The starting design was a nanobody of 115 residues, set against a DUF6314 domain-containing protein so that its CDR2 ran alongside one of the target's strands while CDR1 and CDR3 reached toward nearby loops and strands.

Target sequence: MTLGQQDFAGTWQIARQIDDRHAGQRDTFAGHAVLTPDGADGLRYHETGVLRLGDGQGFRAERVYLWTFGADGIAVRFSDGREFHTFAPDGMAAGTDHPCGADYYRVTYDFTRWPAWQSVWNVTGPAKNYTMTSAYRRG

Starting nanobody sequence: QLQLVESGGGLVQAGGSMRLSCAASRNIFHDTMGWHRQAPGKQRELVAKIPDEVLIYADSVKGRFTISRDNTKNTVYLQMNSLKVEDTAVYYCAAQPLDTRRIYWGQGTQVTVSS

Backbone model:
Amino acid sequence: MTLGQQDFAGTWQIARQIDDRHAGQRDTFAGHAVLTPDGADGLRYHETGVLRLGDGQGFRAERVYLWTFGADGIAVRFSDGREFHTFAPDGMAAGTDHPCGADYYRVTYDFTRWPAWQSVWNVTGPAKNYTMTSAYRRG
Amino acid sequence: QLQLVESGGGLVQAGGSMRLSCAASRNIFHDTMGWHRQAPGKQRELVAKIPDEVLIYADSVKGRFTISRDNTKNTVYLQMNSLKVEDTAVYYCAAQPLDTRRIYWGQGTQVTVSS
């Protein structure tokens, strides 16, 4: 089932686990994302929460992405407008890869249990080697 | 090589505001940029950092301090509001380049908050 802008709009609770093989630790993030209208075909994705590195101290963390809905799926940009990746909001979907210097970012989305959905990022590079799994539930 | 030069420190009354700047000798867009501080007799501690597009803050400064960057000027900022005497420290800019494990440090700038 192809999901649209109205399906994603609103508040999502996030539970995230980061298996950081470079640092040899598992990090967690708990928070929420608010997706609000951003023009006729877009949503502004604003995520905030607490990042915990290993068993240690928690930190407040946030990020912003800009989503544009189009015929080819969802285009995700960084907050400054630079392109990040695209994905199809349907079933199990591989997003487009994102190279960044010597680092390489790959993502898969799972919409098969909507309204619960998930993203999995695998990131590799000279000083990075981690898997980041984010589970979203309506908030 | 990457060189970092902090500026904007000085004396400020408690409750006041101050903005620190860190000028980099090259483009820093892909670097993890951050601010650390060291109070007298204390170990250096993270204040804020901005890996990629993620803003991360120590709990002690959340809601009062804001890190940002201006890629056109190769500069990172720390806006400090509602300053407390406990914020008195030398503040250091830090950068970790994308393709290395090395952390580059500035020389530091003194921030003194008086009651």

Residues are numbered sequentially along each chain, not by an antibody scheme. In CDR2, the backbones of L55 and Y57 were hydrogen-bonded to those of target E62 and R60, while D52 and E53 formed salt bridges with target K128 and R82. Framework residues L46 and K62 rested against target F59 and R60. All structures and effects described here are a model's predictions, plausible but unconfirmed by experiment.

The first step was F29R/Y57M/D99W. F29 had lain against target R82, Y57 had paired with the backbone of target R60, and D99 had sat near the like charge of target D103. When these replacements were applied, predicted binding went down. The variant could not be placed reliably, so contacts did not reveal which replacement was costly.

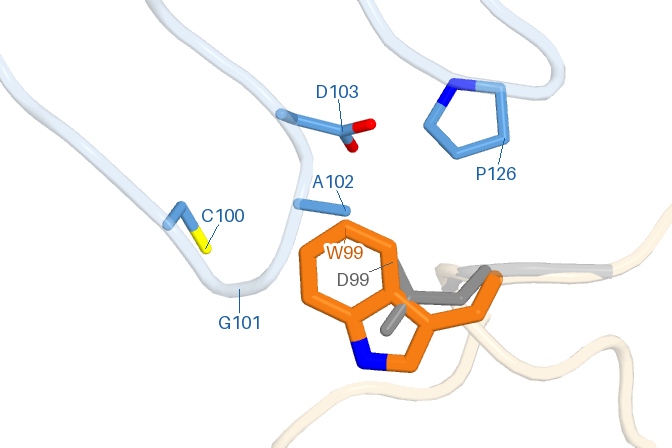
D99W is overlaid on the earlier design's pose, with the old side chain gray, the new one orange, and target residues including D103 and P126 blue. Only one of the repeated predictions is pictured each time, with dashes for its possible hydrogen bonds; the description keeps to bonds found in a majority of the models.

F29L/E53G/D99S revisited F29 and D99, beside target R82 and D103, and altered E53, which touched target F78 and bridged to R82 near the acidic D80. For this binder, the combination was predicted to hinder binding. No dependable pose emerged. Glycine would forfeit the salt bridge and loosen the backbone, though its effect was not isolated.

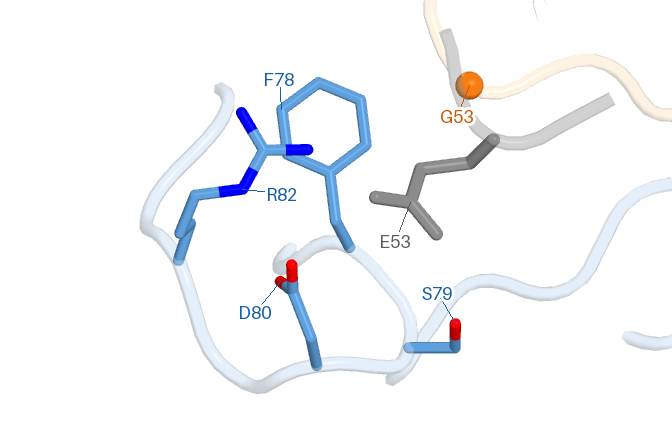
E53G is shown with target F78, D80 and R82.

In H30F/V54I, the histidine resting on target C100 and the valine resting on target R63 both became larger, more hydrophobic residues. Against the target, this variant performed worse in the model than the current lead, still the starting design. Its placement was uncertain, leaving the loss unexplained.

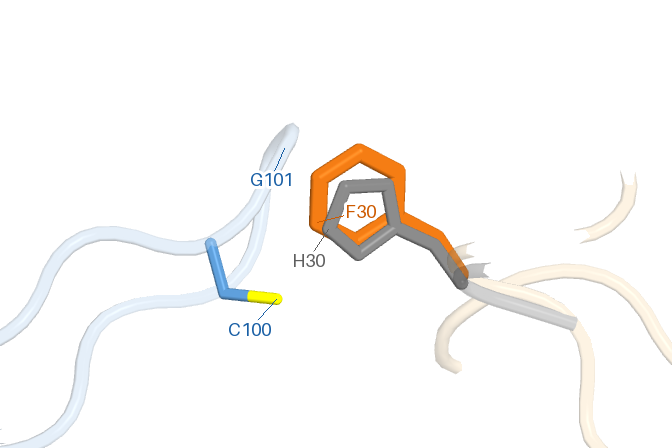
H30F is overlaid on the earlier pose beside target C100 and G101.

I56L/Y57L changed I56, which leaned on target F59, and Y57, the backbone partner of target R60. With both leucines in place, expected binding fell, and the model settled on no clear arrangement. Leucine can make the same backbone bonds, but it favors an extended strand less than isoleucine or tyrosine does, which may have mattered.

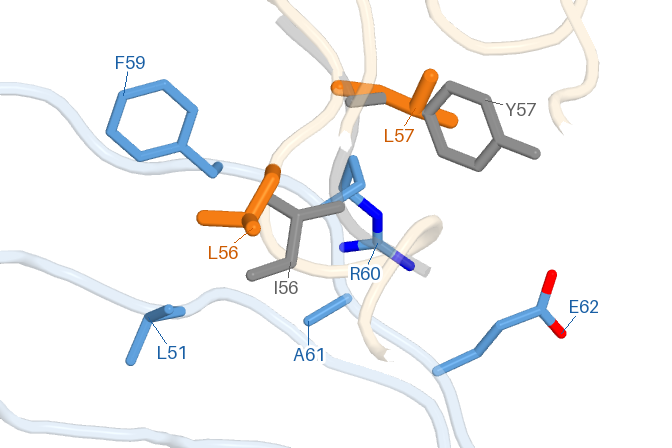
I56L/Y57L is overlaid on the earlier pose near target L51, F59 and R60.

F29Y/E53V added a hydroxyl to the ring beside target R82 and removed the carboxylate that paired with the same arginine. The pair hindered binding in the prediction and gave no trustworthy pose. Loss of the salt bridge was a plausible cause, as with E53G, but the tyrosine could also have contributed.

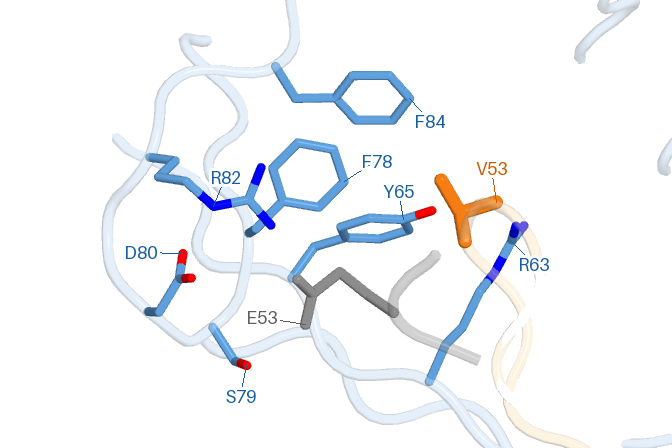
E53V appears among target residues including R63, F78, D80 and R82.

V54N/D99M put a polar amide where valine had met target R63, and a neutral chain where aspartate had approached target D103. The variant was computed to perform worse than the current lead, and its position remained unresolved. Any relief of charge repulsion was apparently too little to carry the pair.

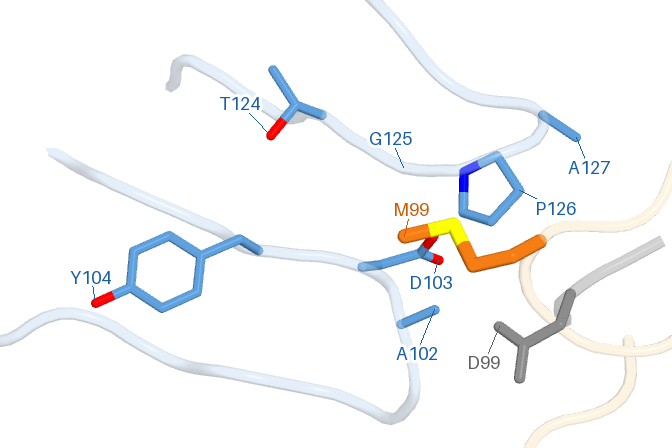
D99M is overlaid on the earlier pose near target A102, D103 and P126.

F29L was then made alone, exchanging the ring against target R82 for a smaller aliphatic side chain. With this replacement, predicted binding went up, and the variant became the current lead. L29 still lay against R82, so the benefit may have come from a more comfortable fit with the same partner. By inference, the loss in the second step arose from the replacements that accompanied it.

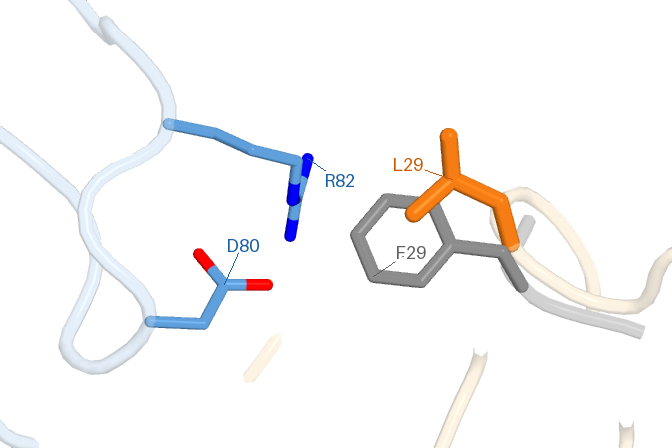
F29L is shown beside target D80 and R82.

D52V/L55R altered two CDR2 residues. D52 had a hydrogen bond to target Y105 and a salt bridge to K128, while L55 lay against target E62 and bonded to its backbone. For this binder, the pair was predicted to hinder binding severely, and no reliable complex was obtained. Valine could not keep the aspartate's polar bonds, and arginine may have disturbed the strand pairing, but their shares could not be separated.

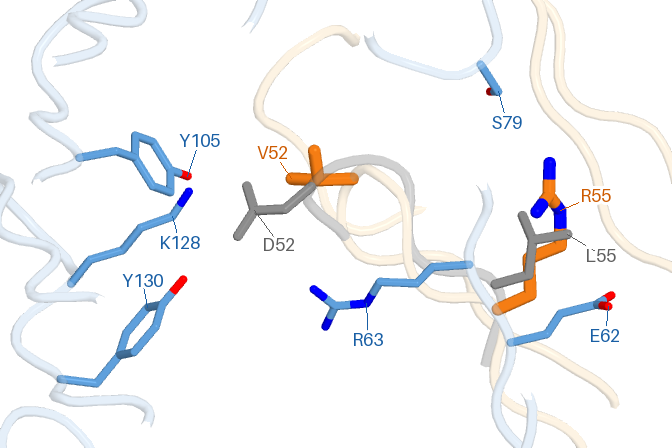
D52V/L55R is shown with target E62, R63, Y105 and K128.

L55V/Y57F trimmed the two residues whose backbones paired with target E62 and R60. Against the target, the modelled variant performed far worse than the current lead and lacked a well-defined pose. Neither replacement removed a backbone group, suggesting that the leucine's reach, the tyrosine's hydroxyl or both helped support the arrangement.

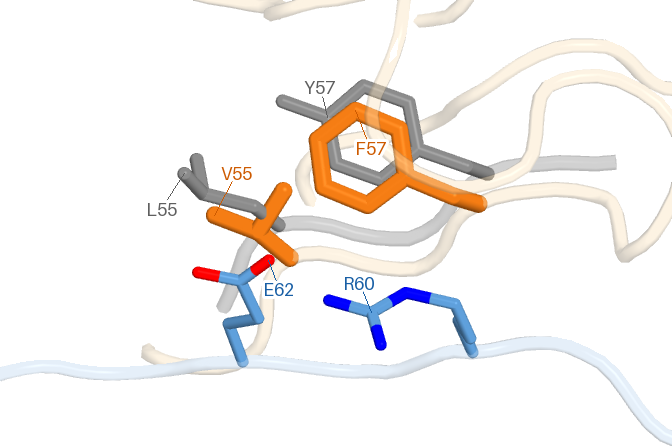
L55V/Y57F is shown alongside target R60 and E62.

R101I replaced a CDR3 arginine that, in the current lead, was hydrogen-bonded to target H22. Once it was applied, predicted binding dropped sharply, and the nanobody could no longer be positioned with confidence. This single replacement pointed to R101 as an anchor, probably because a short, branched hydrocarbon could supply neither its reach nor its hydrogen bond.

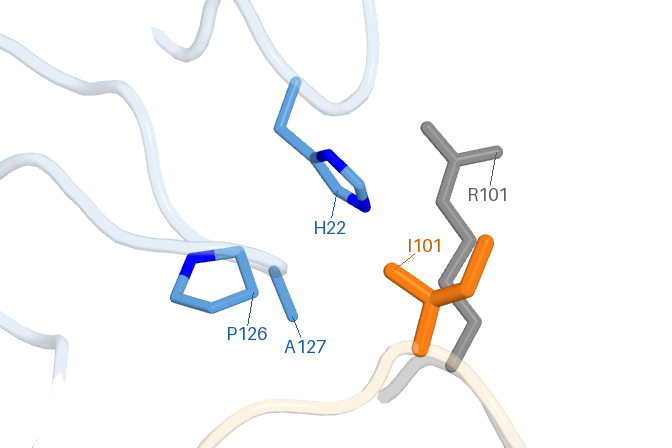
R101I is shown with target H22, P126 and A127.

D99S removed the charge from a residue that by then only grazed target P126. For this binder, the replacement was about neutral for computed binding, and the current lead was retained. S99 settled more fully against P126, but that contact seemed to be worth little.

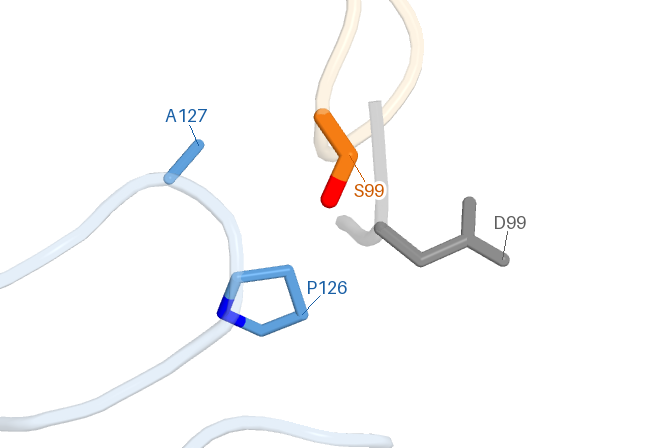
D99S appears next to target P126 and A127.

D52E/L98S lengthened the acid that engaged target Y105 and K128, and put a small polar residue where leucine had rested on target D103. The variant was predicted to perform far better than the current lead and took its place, carrying F29L with it. E52 kept both polar bonds, added a hydrogen bond to target Y130, and lay against all three partners. S98 bonded to the backbone of target A102, and binder H30 gained contact with target G101. The extra methylene probably improved the acid's reach, while serine may have suited the loop backbone, but neither could be credited alone.

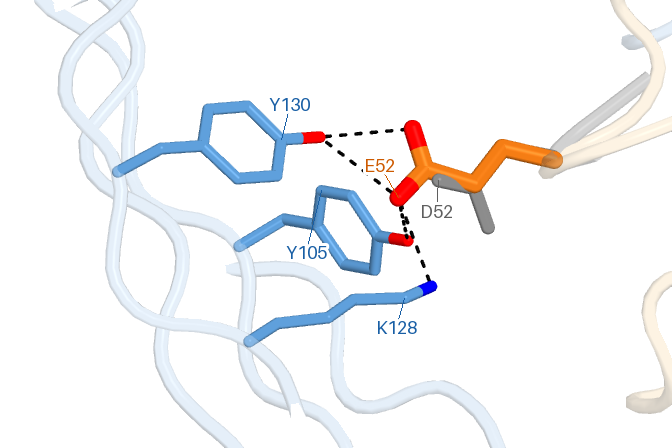
D52E is shown with target Y105, K128 and Y130.

E52V exchanged that glutamate, with its bonds to target Y105, K128 and Y130, for a short nonpolar side chain. When it was introduced, expected binding went down. V52 touched only target F78, and this contact apparently did not repay the loss of the polar network.

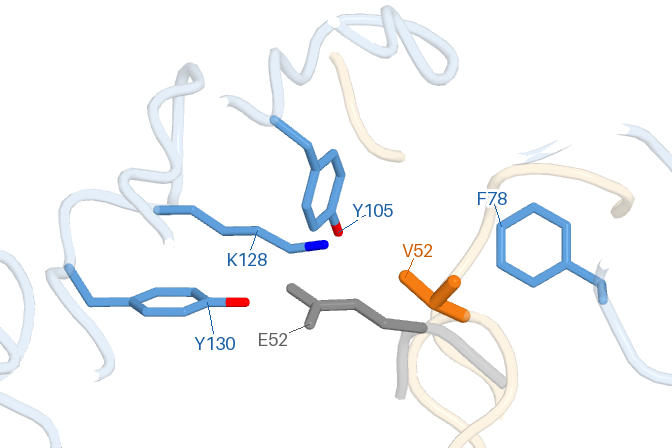
E52V is shown among target F78, Y105, K128 and Y130.

H30F/D99S changed the histidine lying on target C100 and G101 and the aspartate skimming target A102 and P126. The pair left modelled binding essentially flat and was not kept. Both new residues had the same neighbors as before. Elsewhere, binder R101 traded its hydrogen bond to target H22 for one to the P126 backbone, binder S98 closed against target A102, and binder E53 neared the like charge of target D80. These shifts may have cancelled out.

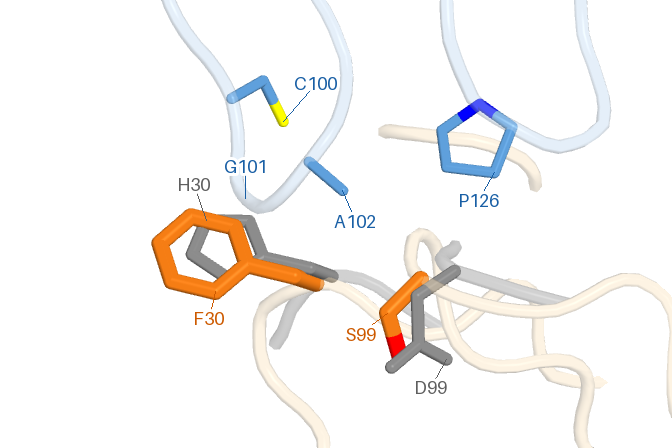
H30F/D99S is shown with target C100, G101, A102 and P126.

H30Q/I56K replaced the same histidine, beside target C100 and G101, together with the isoleucine on target F59. Against the target, this variant fared far worse in the prediction than the current lead, and no convincing pose was found. A charge at the hydrophobic F59 contact was a likely penalty, although losing the histidine ring may have added to it.

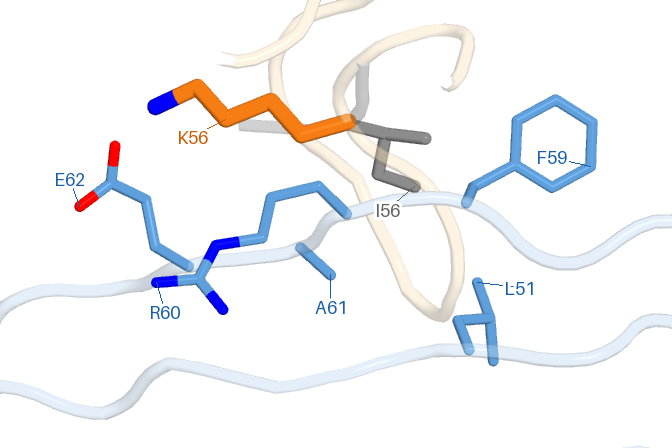
I56K is overlaid on the earlier pose near target L51, F59 and A61.

P51V/E52M/D99S changed a proline with no lasting target contact, the glutamate bonded to target Y105, K128 and Y130, and the aspartate at the edge of target A102 and P126. With all three applied, predicted binding rose, and the variant became the current lead. M52 nestled among target F78, F84, H98, C100 and Y105. V51 brushed target K128, S99 remained peripheral, and binder S98 added packing against target A102.

A long, flexible methionine plausibly filled a largely aromatic pocket that valine had been too short to occupy, enough to offset the lost polar bonds. Removing the proline may also have let CDR2 adjust, so the gain could not be assigned to methionine alone. D99S, neutral by itself earlier, probably contributed little.

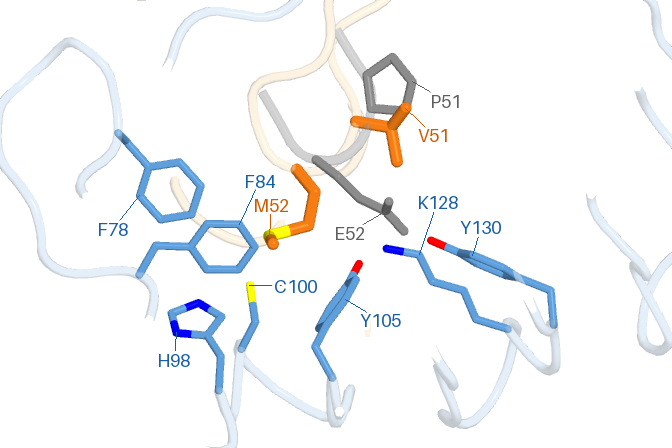
P51V/E52M is shown with target F78, F84, H98, C100, Y105 and K128.

Q96F placed an aromatic ring in CDR3 where glutamine had made glancing contact with target A127. For this binder, it was predicted to hinder binding and was set aside. F96 found no steady partner, and binder R101 lost its hydrogen bond to target H22, suggesting that the ring disturbed the loop while offering nothing in return.

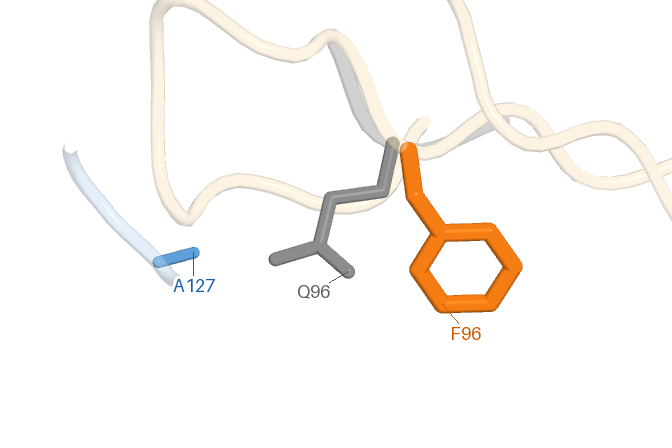
Q96F is shown near target A127.

The best design overall was the lead from the sixteenth step, which carried F29L/P51V/D52M/L98S/D99S relative to the start. It was predicted to bind far better than the starting design, and its interface was modelled with confidence.

Final nanobody sequence: QLQLVESGGGLVQAGGSMRLSCAASRNILHDTMGWHRQAPGKQRELVAKIVMEVLIYADSVKGRFTISRDNTKNTVYLQMNSLKVEDTAVYYCAAQPSSTRRIYWGQGTQVTVSS

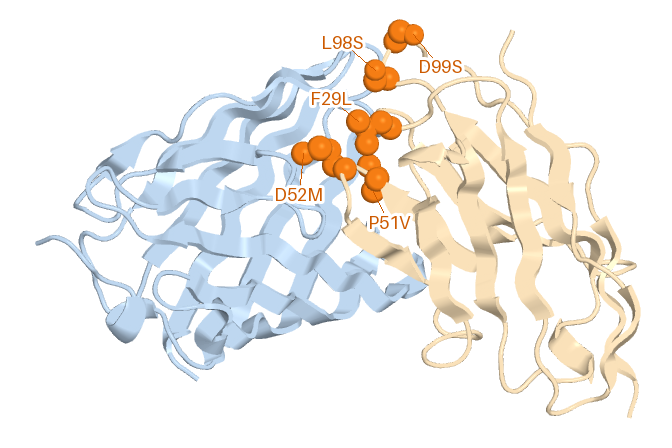
The whole final complex is shown with the target pale blue, the binder pale orange, and the side chains that differ from the start as orange spheres.

Taken together, the predictions favored a binder whose CDR2 paired with the target strand at R60 and E62, keeping L55 and Y57, with V54 against target R63 and the hydrophobic I56 and L46 against target F59. At binder position 52 they favored reach: either glutamate extending to target Y105, K128 and Y130 or, in the best design and alongside V51, methionine entering the pocket around target F78 and F84. Beside target R82, leucine was preferred to phenylalanine at binder position 29, and every lead kept the acidic E53. In CDR3, the favored designs had R101 bonded to target H22 and a small hydrogen-bonding serine at position 98 against target A102. Binder position 99 accepted aspartate or serine, and position 30 tolerated phenylalanine in one pairing.

The predictions argued most directly against isoleucine at binder position 101, a short valine at 52 and a bulky ring at 96. On the less direct evidence of combined replacements, they also disfavored removing the acid at 53, placing a charge at 56, and making even conservative changes along the paired strand from 55 to 57.